# Side-chain swaps in a minibinder against a *Deinococcus* carboxymuconolactone decarboxylase-like protein

Target sequence: MASRALTWRFGKPFPTVALLSHHPAYPVPYLFMAGIYGNGSTKLNPTTKALVSHLVAQLNGCAFCIDLGQRVARDKGLDTSKLQWVLAFRERPEYSPAERAALEYAWEATQVTAKVSDETYATLSSFYSEREIIELTVAVATENFFNRLTGPLNIESQGFCALPDRQP

Starting binder sequence: NEVDFIEATANRTIRLGHSLADRHVRAMRREGSSEEDIQDVIELANGIEDYNRDFVRELREAERAAQ

Folding the sequences together gives this model.
């Protein structure tokens, strides 16, 4: 019932929080992080936040996260036309120097051996205050957190496969 | 039911967020933090509440539509 009740949204099965409920304490920290991610930034430009979050979702290959992020950006009235090409951000002309700096930061921070070069950090700090850099860092880390919960679990498929015995 | 569990958990998350923010704000006022910094902490708790209430509302609407 709960899995089917949630599949209509975005054409995906049950959200990650429902699967996390197999441990009774885990939904709380998840919902805190989701709330912080969704509404926590007060200085960072929301378009920049959406761009870096989308890049991270693309890098991690989380299809659910990619679709959700695009929907959320549109619902907030953000210009979503810039999301399409974030993987090619180094080559595309539509990104400002400040946006490129944030995207490069996010790209380096998301690599498996994550190390942000001194040059990348220096460029970032030439465009963003310390407060904005922290908000950006938290946004990137939080998106990675969601991607790494949702992607490996393949929530839609694993939800259906995990419950074949309770077919109606 | 699972939506009931998620709603109860979201409500507890909202309460914990405000409780944490209230404790932090009280300490910040004793230490002389700026009103802008204090407002940022309050707004984070409000954002956690807004997100969780919106999430539960969408779940309930979807649940009703599936009936």
């Amino acid at each position: 019932m709960a899995s089917r009740a949630l599949t209509w949204r975005f054409g995906k099965p049950f959200p990650t929080v429902a699967l996390l409920s197999h441990h009774p304490a885990y939904p709380v920290p998840y919902l805190f992080m989701a709330g912080i991610y969704g509404n926590g930034s007060t200085k960072l430009n929301p378009t920049t936040k959406a761009l870096v979050s989308h890049l991270v979702a693309q890098l991690n290959g989380c299809a659910f996260c990619i679709d959700l992020g695009q929907r959320v950006a549109r619902d907030k009235g953000l210009d979503t036309s810039k999301l399409q090409w974030v993987l090619a951000f180094r080559e595309r002309p539509e990104y400002s120097p400040a946006e490129r700096a944030a995207l490069e930061y996010a790209w380096e921070a998301t690599q498996v051996t994550a190390k942000v070069s001194d040059e990348t950090y220096a460029t970032l700090s030439s465009f963003y205050s310390e407060r904005e850099i922290i908000e950006l860092t938290v946004a990137v880390a939080t998106e990675n957190f969601f991607n790494r919960l949702t992607g490996p679990l393949n929530i839609e498929s694993q939800g259906f496969c995990a419950l074949p015995d309770r077919q109606p | 039911n699972e939506v009931d569990f998620i709603e109860a958990t979201a409500n507890r998350t909202i309460r914990l967020g405000h409780s944490l923010a209230d404790r932090h704000v009280r300490a910040m006022r004793r230490e002389g933090s700026s009103e802008e910094d204090i407002q940022d902490v309050i707004e984070l708790a409000n954002g956690i509440e807004d997100y969780n209430r919106d999430f539960v509302r969408e779940l309930r609407e979807a649940e009703r539509a599936a009936q």

The 67-residue binder met the target with two helices. From the first, F5, I6, T9, T13 and L16 lay against a largely nonpolar surface that included target V17, P27, L31 and F32. From the second, L44, I48, Y51 and F55 covered target V17 and the stretch from L31 to I36, while D40 formed a salt bridge with target R131.

All structures and outcomes here are a model's predictions, plausible but untested by experiment. Each mutant was made from, and compared with, the best design so far, called the incumbent.

## L59->A

Binder L59, in the second helix, only grazed target W8. In the modelled complex, shortening it was an affinity-neutral change, and the incumbent stayed. A59 made no lasting contact, while target F14 lost binder E2 and gained F55. The leucine had probably contributed little.

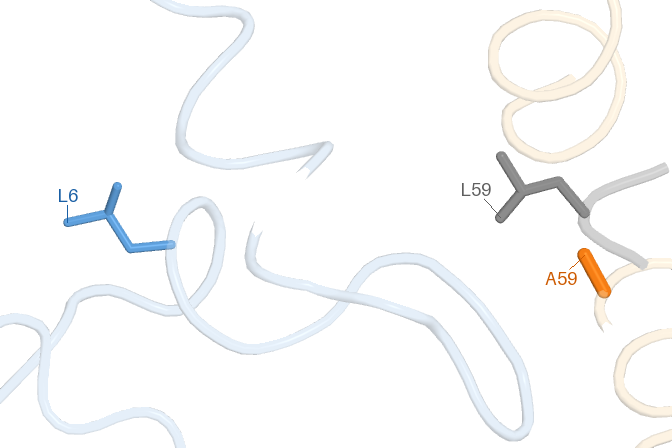
L59->A near target L6, with the old side chain gray, the new one orange and target residues blue. Only one of the repeated predictions is pictured each time, with dashes for its possible hydrogen bonds; some don't hold up in repeat predictions, and the text doesn't count them.

## L16->V

Binder L16, in the first helix, rested against target F32. It would seem from the prediction that valine left affinity higher, and this mutant became the incumbent. V16 still touched F32; elsewhere, binder Y51 gained target G38 and E2 lost target F14. The shorter side chain may have let the helices settle more snugly around the aromatic ring.

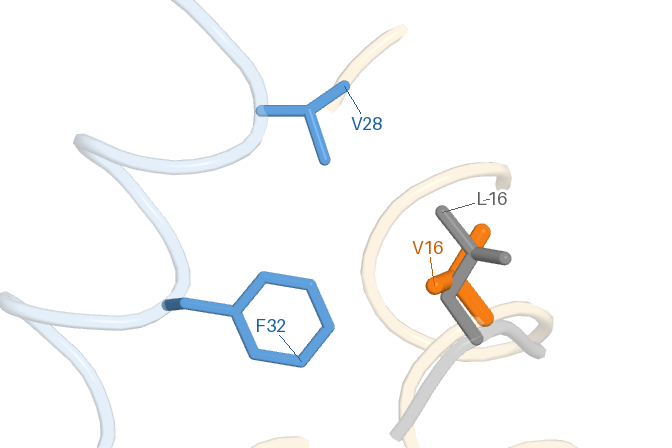
L16->V with target V28 and F32.

## I48->Y

Binder I48, in the second helix, fitted against target F32, G35 and I36. With tyrosine there, the binder ended up binding far worse in the model, and the swap was dropped. No reliable binding arrangement emerged. A long, rigid ring with a hydroxyl probably could not fit where isoleucine had approached the target helix so closely.

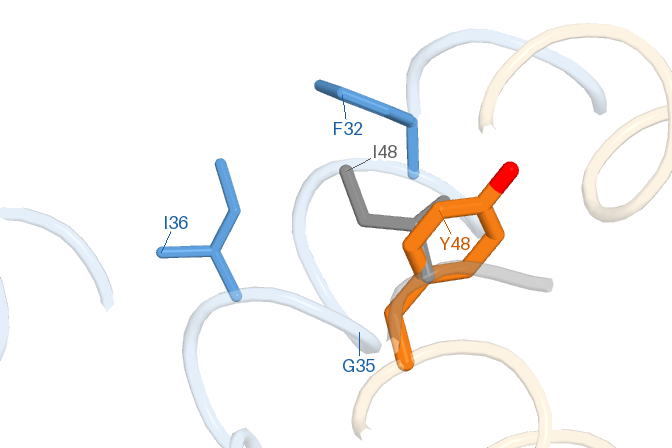
I48->Y with target F32, G35 and I36.

## Y51->L

Binder Y51, in the second helix, covered target A34, G35 and G38. Leucine likely made a looser binder than the incumbent, by prediction, and was not kept. L51 retained A34 and G35 but missed G38. The binder shifted, gaining contacts with target N39 and S41 but losing I48's contact with target I36 and G47's backbone hydrogen bond to N39. Alanine and glycine leave a flat surface, which a ring probably covers better.

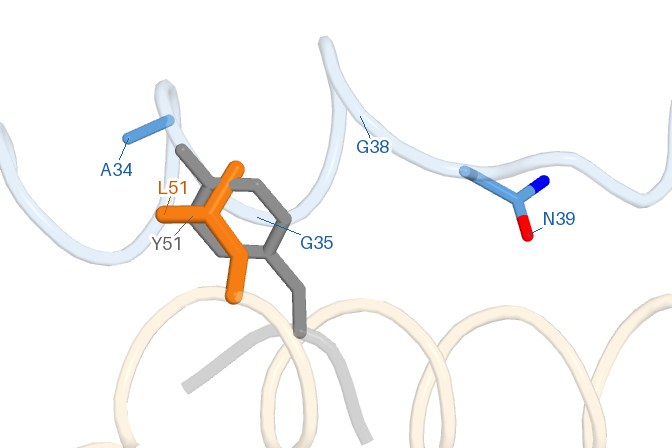
Y51->L with target A34, G35, G38 and N39.

## E43->N

Binder E43, in the second helix, brushed target T42. The asparagine mutant was computed to be affinity-neutral and was set aside. N43 had no persistent partner, although the binder moved and E2 regained target F14. The charge at this peripheral position appeared dispensable.

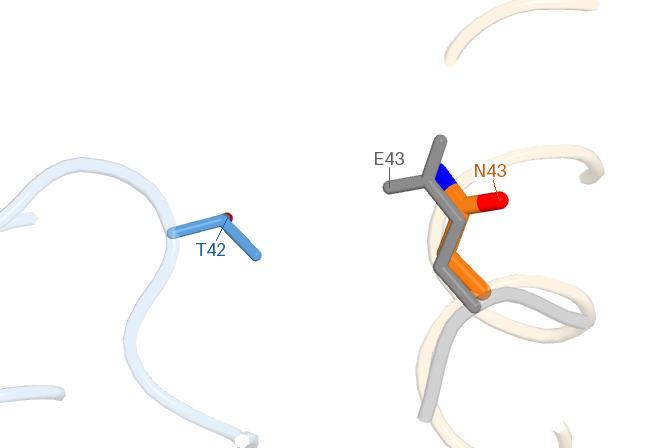
E43->N with target T42.

## L44->H

In the incumbent, binder L44 of the second helix made only glancing contact with target I36 and G40. Histidine appeared to leave predicted affinity higher, and the swap was carried forward.

H44 lay against I36 and N39 and hydrogen-bonded to N39, with a backbone hydrogen bond also joining the two residues. The binder shifted: R12 reached target V28, while the G47 bond to N39 and the I48 contact with I36 disappeared. Histidine offers both a flat face and polar nitrogens, which plausibly suited this boundary between a nonpolar helix and a polar loop.

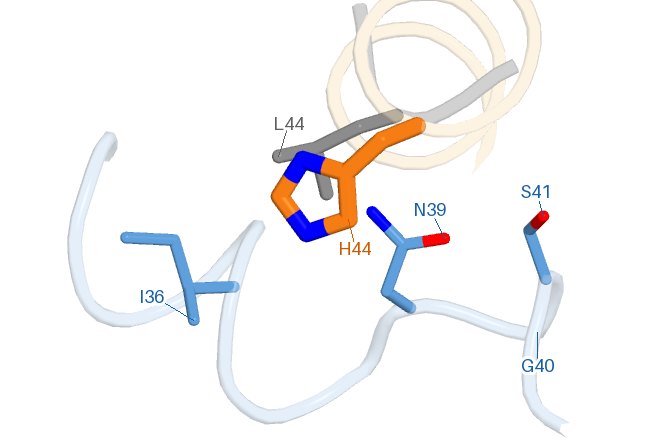
L44->H with target I36, N39, G40 and S41.

## G17->A

Binder G17, in the first helix, scarcely reached target F32. As for alanine, the binder ended up binding better in the model, and this mutant took over as incumbent. The added methyl group rested against F32. It probably filled a small gap, and alanine also favors a helix more than glycine does.

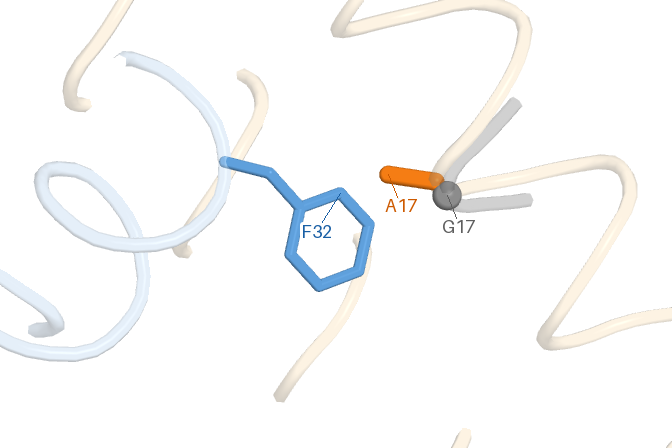
G17->A with target F32.

## F55->Y

Binder F55, in the second helix, leaned on target L31. Tyrosine was predicted to make a far looser binder, so the incumbent stood. Y55 still touched L31, and the contacts alone did not explain the loss. One possibility is that the hydroxyl was shielded from water in nonpolar surroundings without finding a hydrogen-bond partner.

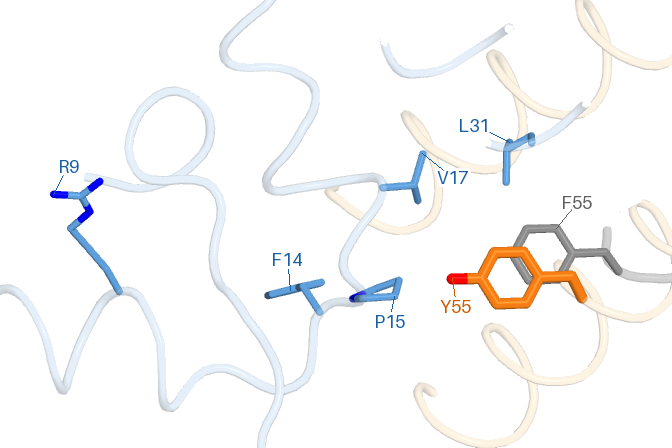
F55->Y with target R9, F14, P15, V17 and L31.

## V3->F

Binder V3, near the start of the first helix, had no regular contact with the target. Phenylalanine was an affinity-neutral change in the modelled complex and was not adopted. F3 reached target W8 and the binder shifted, but this added contact at the rim evidently brought no net benefit.

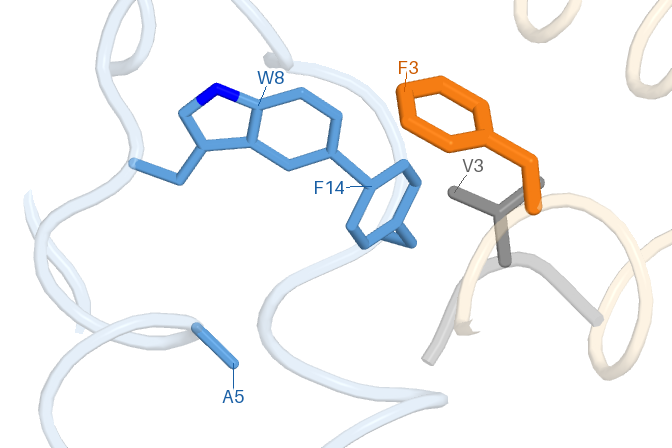
V3->F with target A5, W8 and F14.

## Y51->L in the presence of H44 and A17

Binder Y51 still covered target A34, G35 and G38. In this background, leucine seemed to leave predicted affinity far lower, and tyrosine was retained.

L51 touched the same residues, but the backbone hydrogen bond between binder H44 and target N39 was lost. New salt bridges, from binder E36 to target K43 and binder R57 to target R166, did not compensate. Both leucine mutants thus lost a backbone bond to N39, suggesting that the ring helped seat the helix beside that loop.

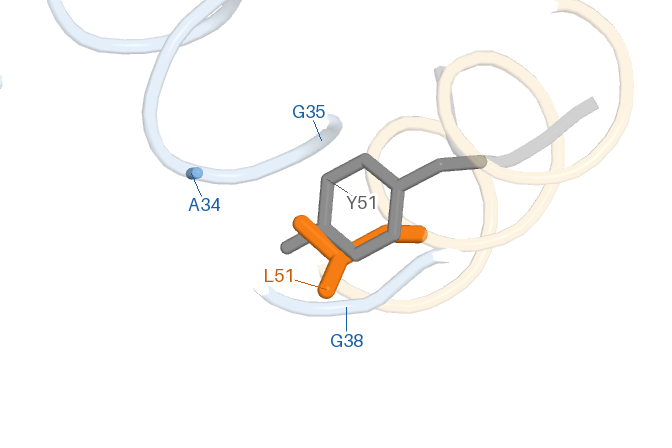
Y51->L with target A34, G35 and G38.

## G47->N

Binder G47, in the second helix, lightly touched target G35 and N39. With asparagine, the binder ended up with far worse computed binding, and the swap was discarded.

N47 contacted target G38 and G40 and hydrogen-bonded to the G40 backbone. The binder moved, bringing D54, F55 and E58 to target K76, L68 and R71, respectively, while H44 lost all its interactions with N39. The absence of a side chain had probably allowed a close approach worth more than these new contacts.

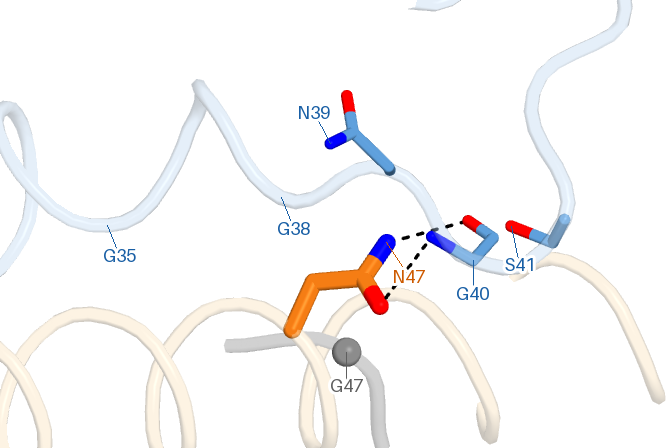
G47->N with target G35, G38, N39, G40 and S41.

## A62->E

Binder A62, late in the second helix, sat against target W8. Glutamate likely made the modelled binder neither tighter nor looser, and alanine stayed. E62 gave up W8 and only skimmed target R71. This position was probably exposed enough to accommodate a charge.

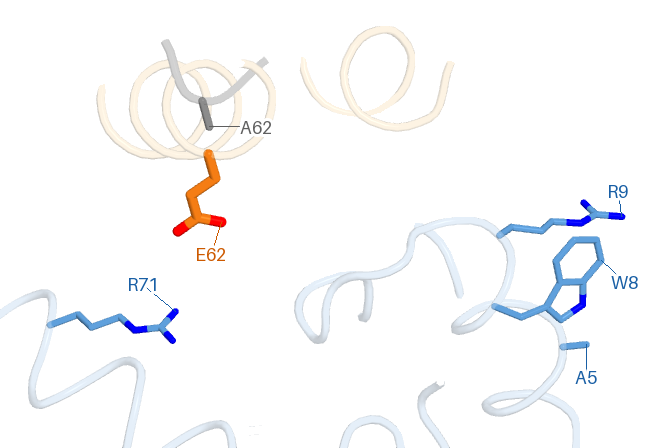
A62->E with target A5, W8, R9 and R71.

## I6->E

Binder I6, in the first helix, nestled against target V17. Glutamate was predicted to reduce affinity greatly and was rejected. The model could not place this mutant with confidence. Unlike position 62, this site probably required the carboxylate to shed water against a nonpolar surface, a costly exchange.

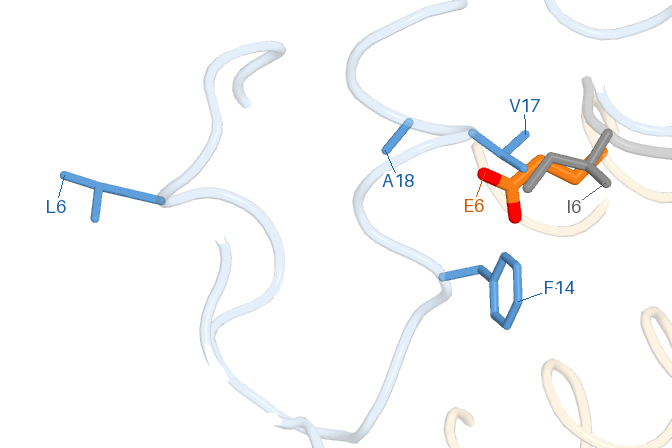
I6->E with target L6, F14, V17 and A18.

## F55->H

Binder F55 still lay against target L31. Histidine, it would seem, left computed affinity far lower, and the incumbent was unchanged. No dependable complex was found. Together with the tyrosine mutant, this suggested that an aromatic ring was not enough: the site appeared to favor one without polar atoms.

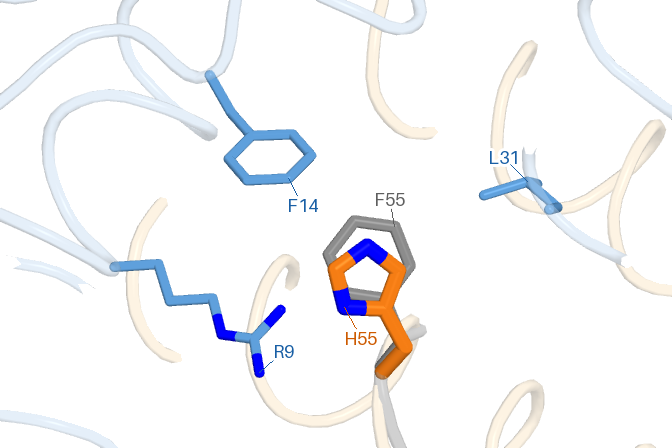
F55->H, laid onto the earlier design's pose, with target R9, F14 and L31.

## T13->D

Binder T13, in the first helix, touched target L31 and F32. As for aspartate, the binder was expected to bind far worse, so threonine remained. The mutant's placement was uncertain. Threonine can present a methyl group to these nonpolar neighbors, whereas aspartate would probably bury an unpaired charge.

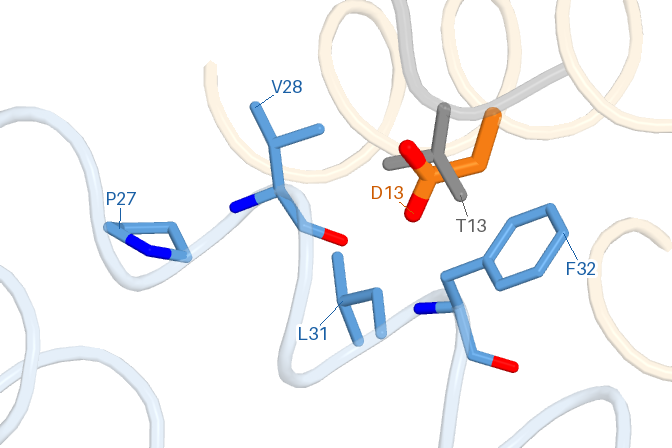
T13->D with target P27, V28, L31 and F32.

## F5->Y

Binder F5, in the first helix, lay across target S21 and P27. Tyrosine gave a binder predicted to be neither tighter nor looser, and it was not carried forward. Y5 kept S21 but lost P27. The hydroxyl that was so costly at position 55 may have had access to water here.

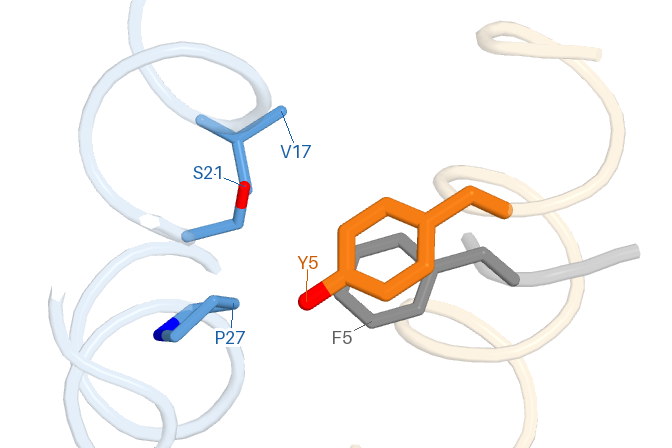
F5->Y with target V17, S21 and P27.

## A17->P

Binder A17 held its methyl group against target F32. Proline was a strongly affinity-reducing change in the prediction, and alanine was kept. The model gave no trustworthy arrangement for the complex. Proline lacks the amide hydrogen needed within a helix, so it probably distorted the segment facing F32.

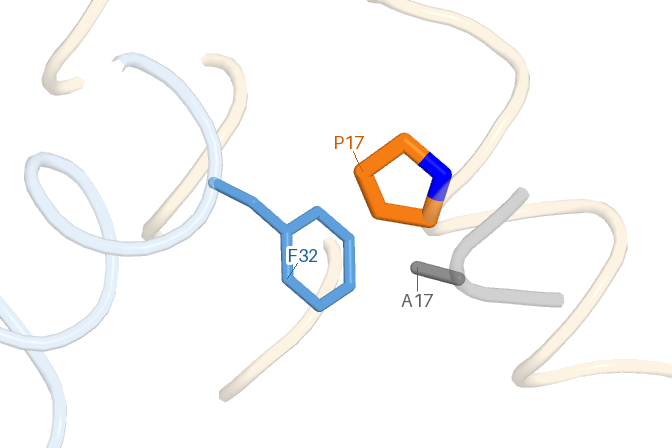
A17->P with target F32.

## The final design

The best design combined L16->V, L44->H and G17->A. Its interface was modelled with confidence, and it was predicted to bind far better than the starting design.

Final binder sequence: NEVDFIEATANRTIRVAHSLADRHVRAMRREGSSEEDIQDVIEHANGIEDYNRDFVRELREAERAAQ

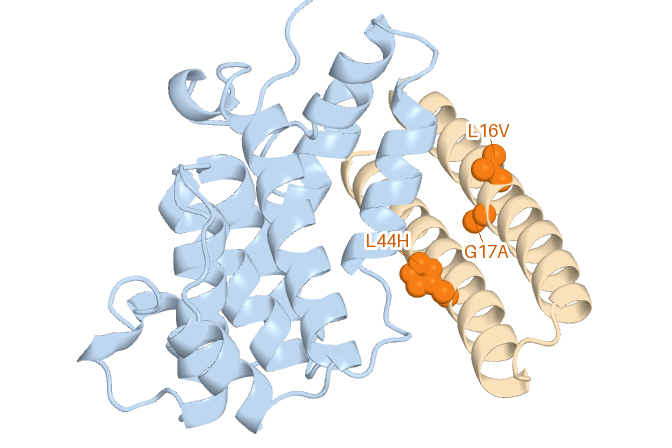
The final complex, with the target pale blue, the binder pale orange and side chains that differ from the start as orange spheres.

## What the target asked of a binder

The predictions favored a close, largely nonpolar fit around target L31 and F32. Binder T13, V16, A17, L20 and I48 surrounded F32, with compact side chains preferred at 16 and 17. Isoleucine suited position 6 against target V17, and phenylalanine suited 55 against L31.

Along target A34 to N39, the model favored a broad tyrosine ring at binder position 51, glycine at 47, and histidine at 44 to hydrogen-bond with N39. Salt bridges from binder D40 to target R131 and binder E58 to target R9 flanked the interface, although their value was not tested. Positions 3, 5, 43, 59 and 62 tolerated the swaps tried without predicted gain.

The changes to avoid, according to the predictions, were negative charge at 6 or 13, polar rings at 55, added bulk at 47 or 48, leucine at 51, and proline at 17.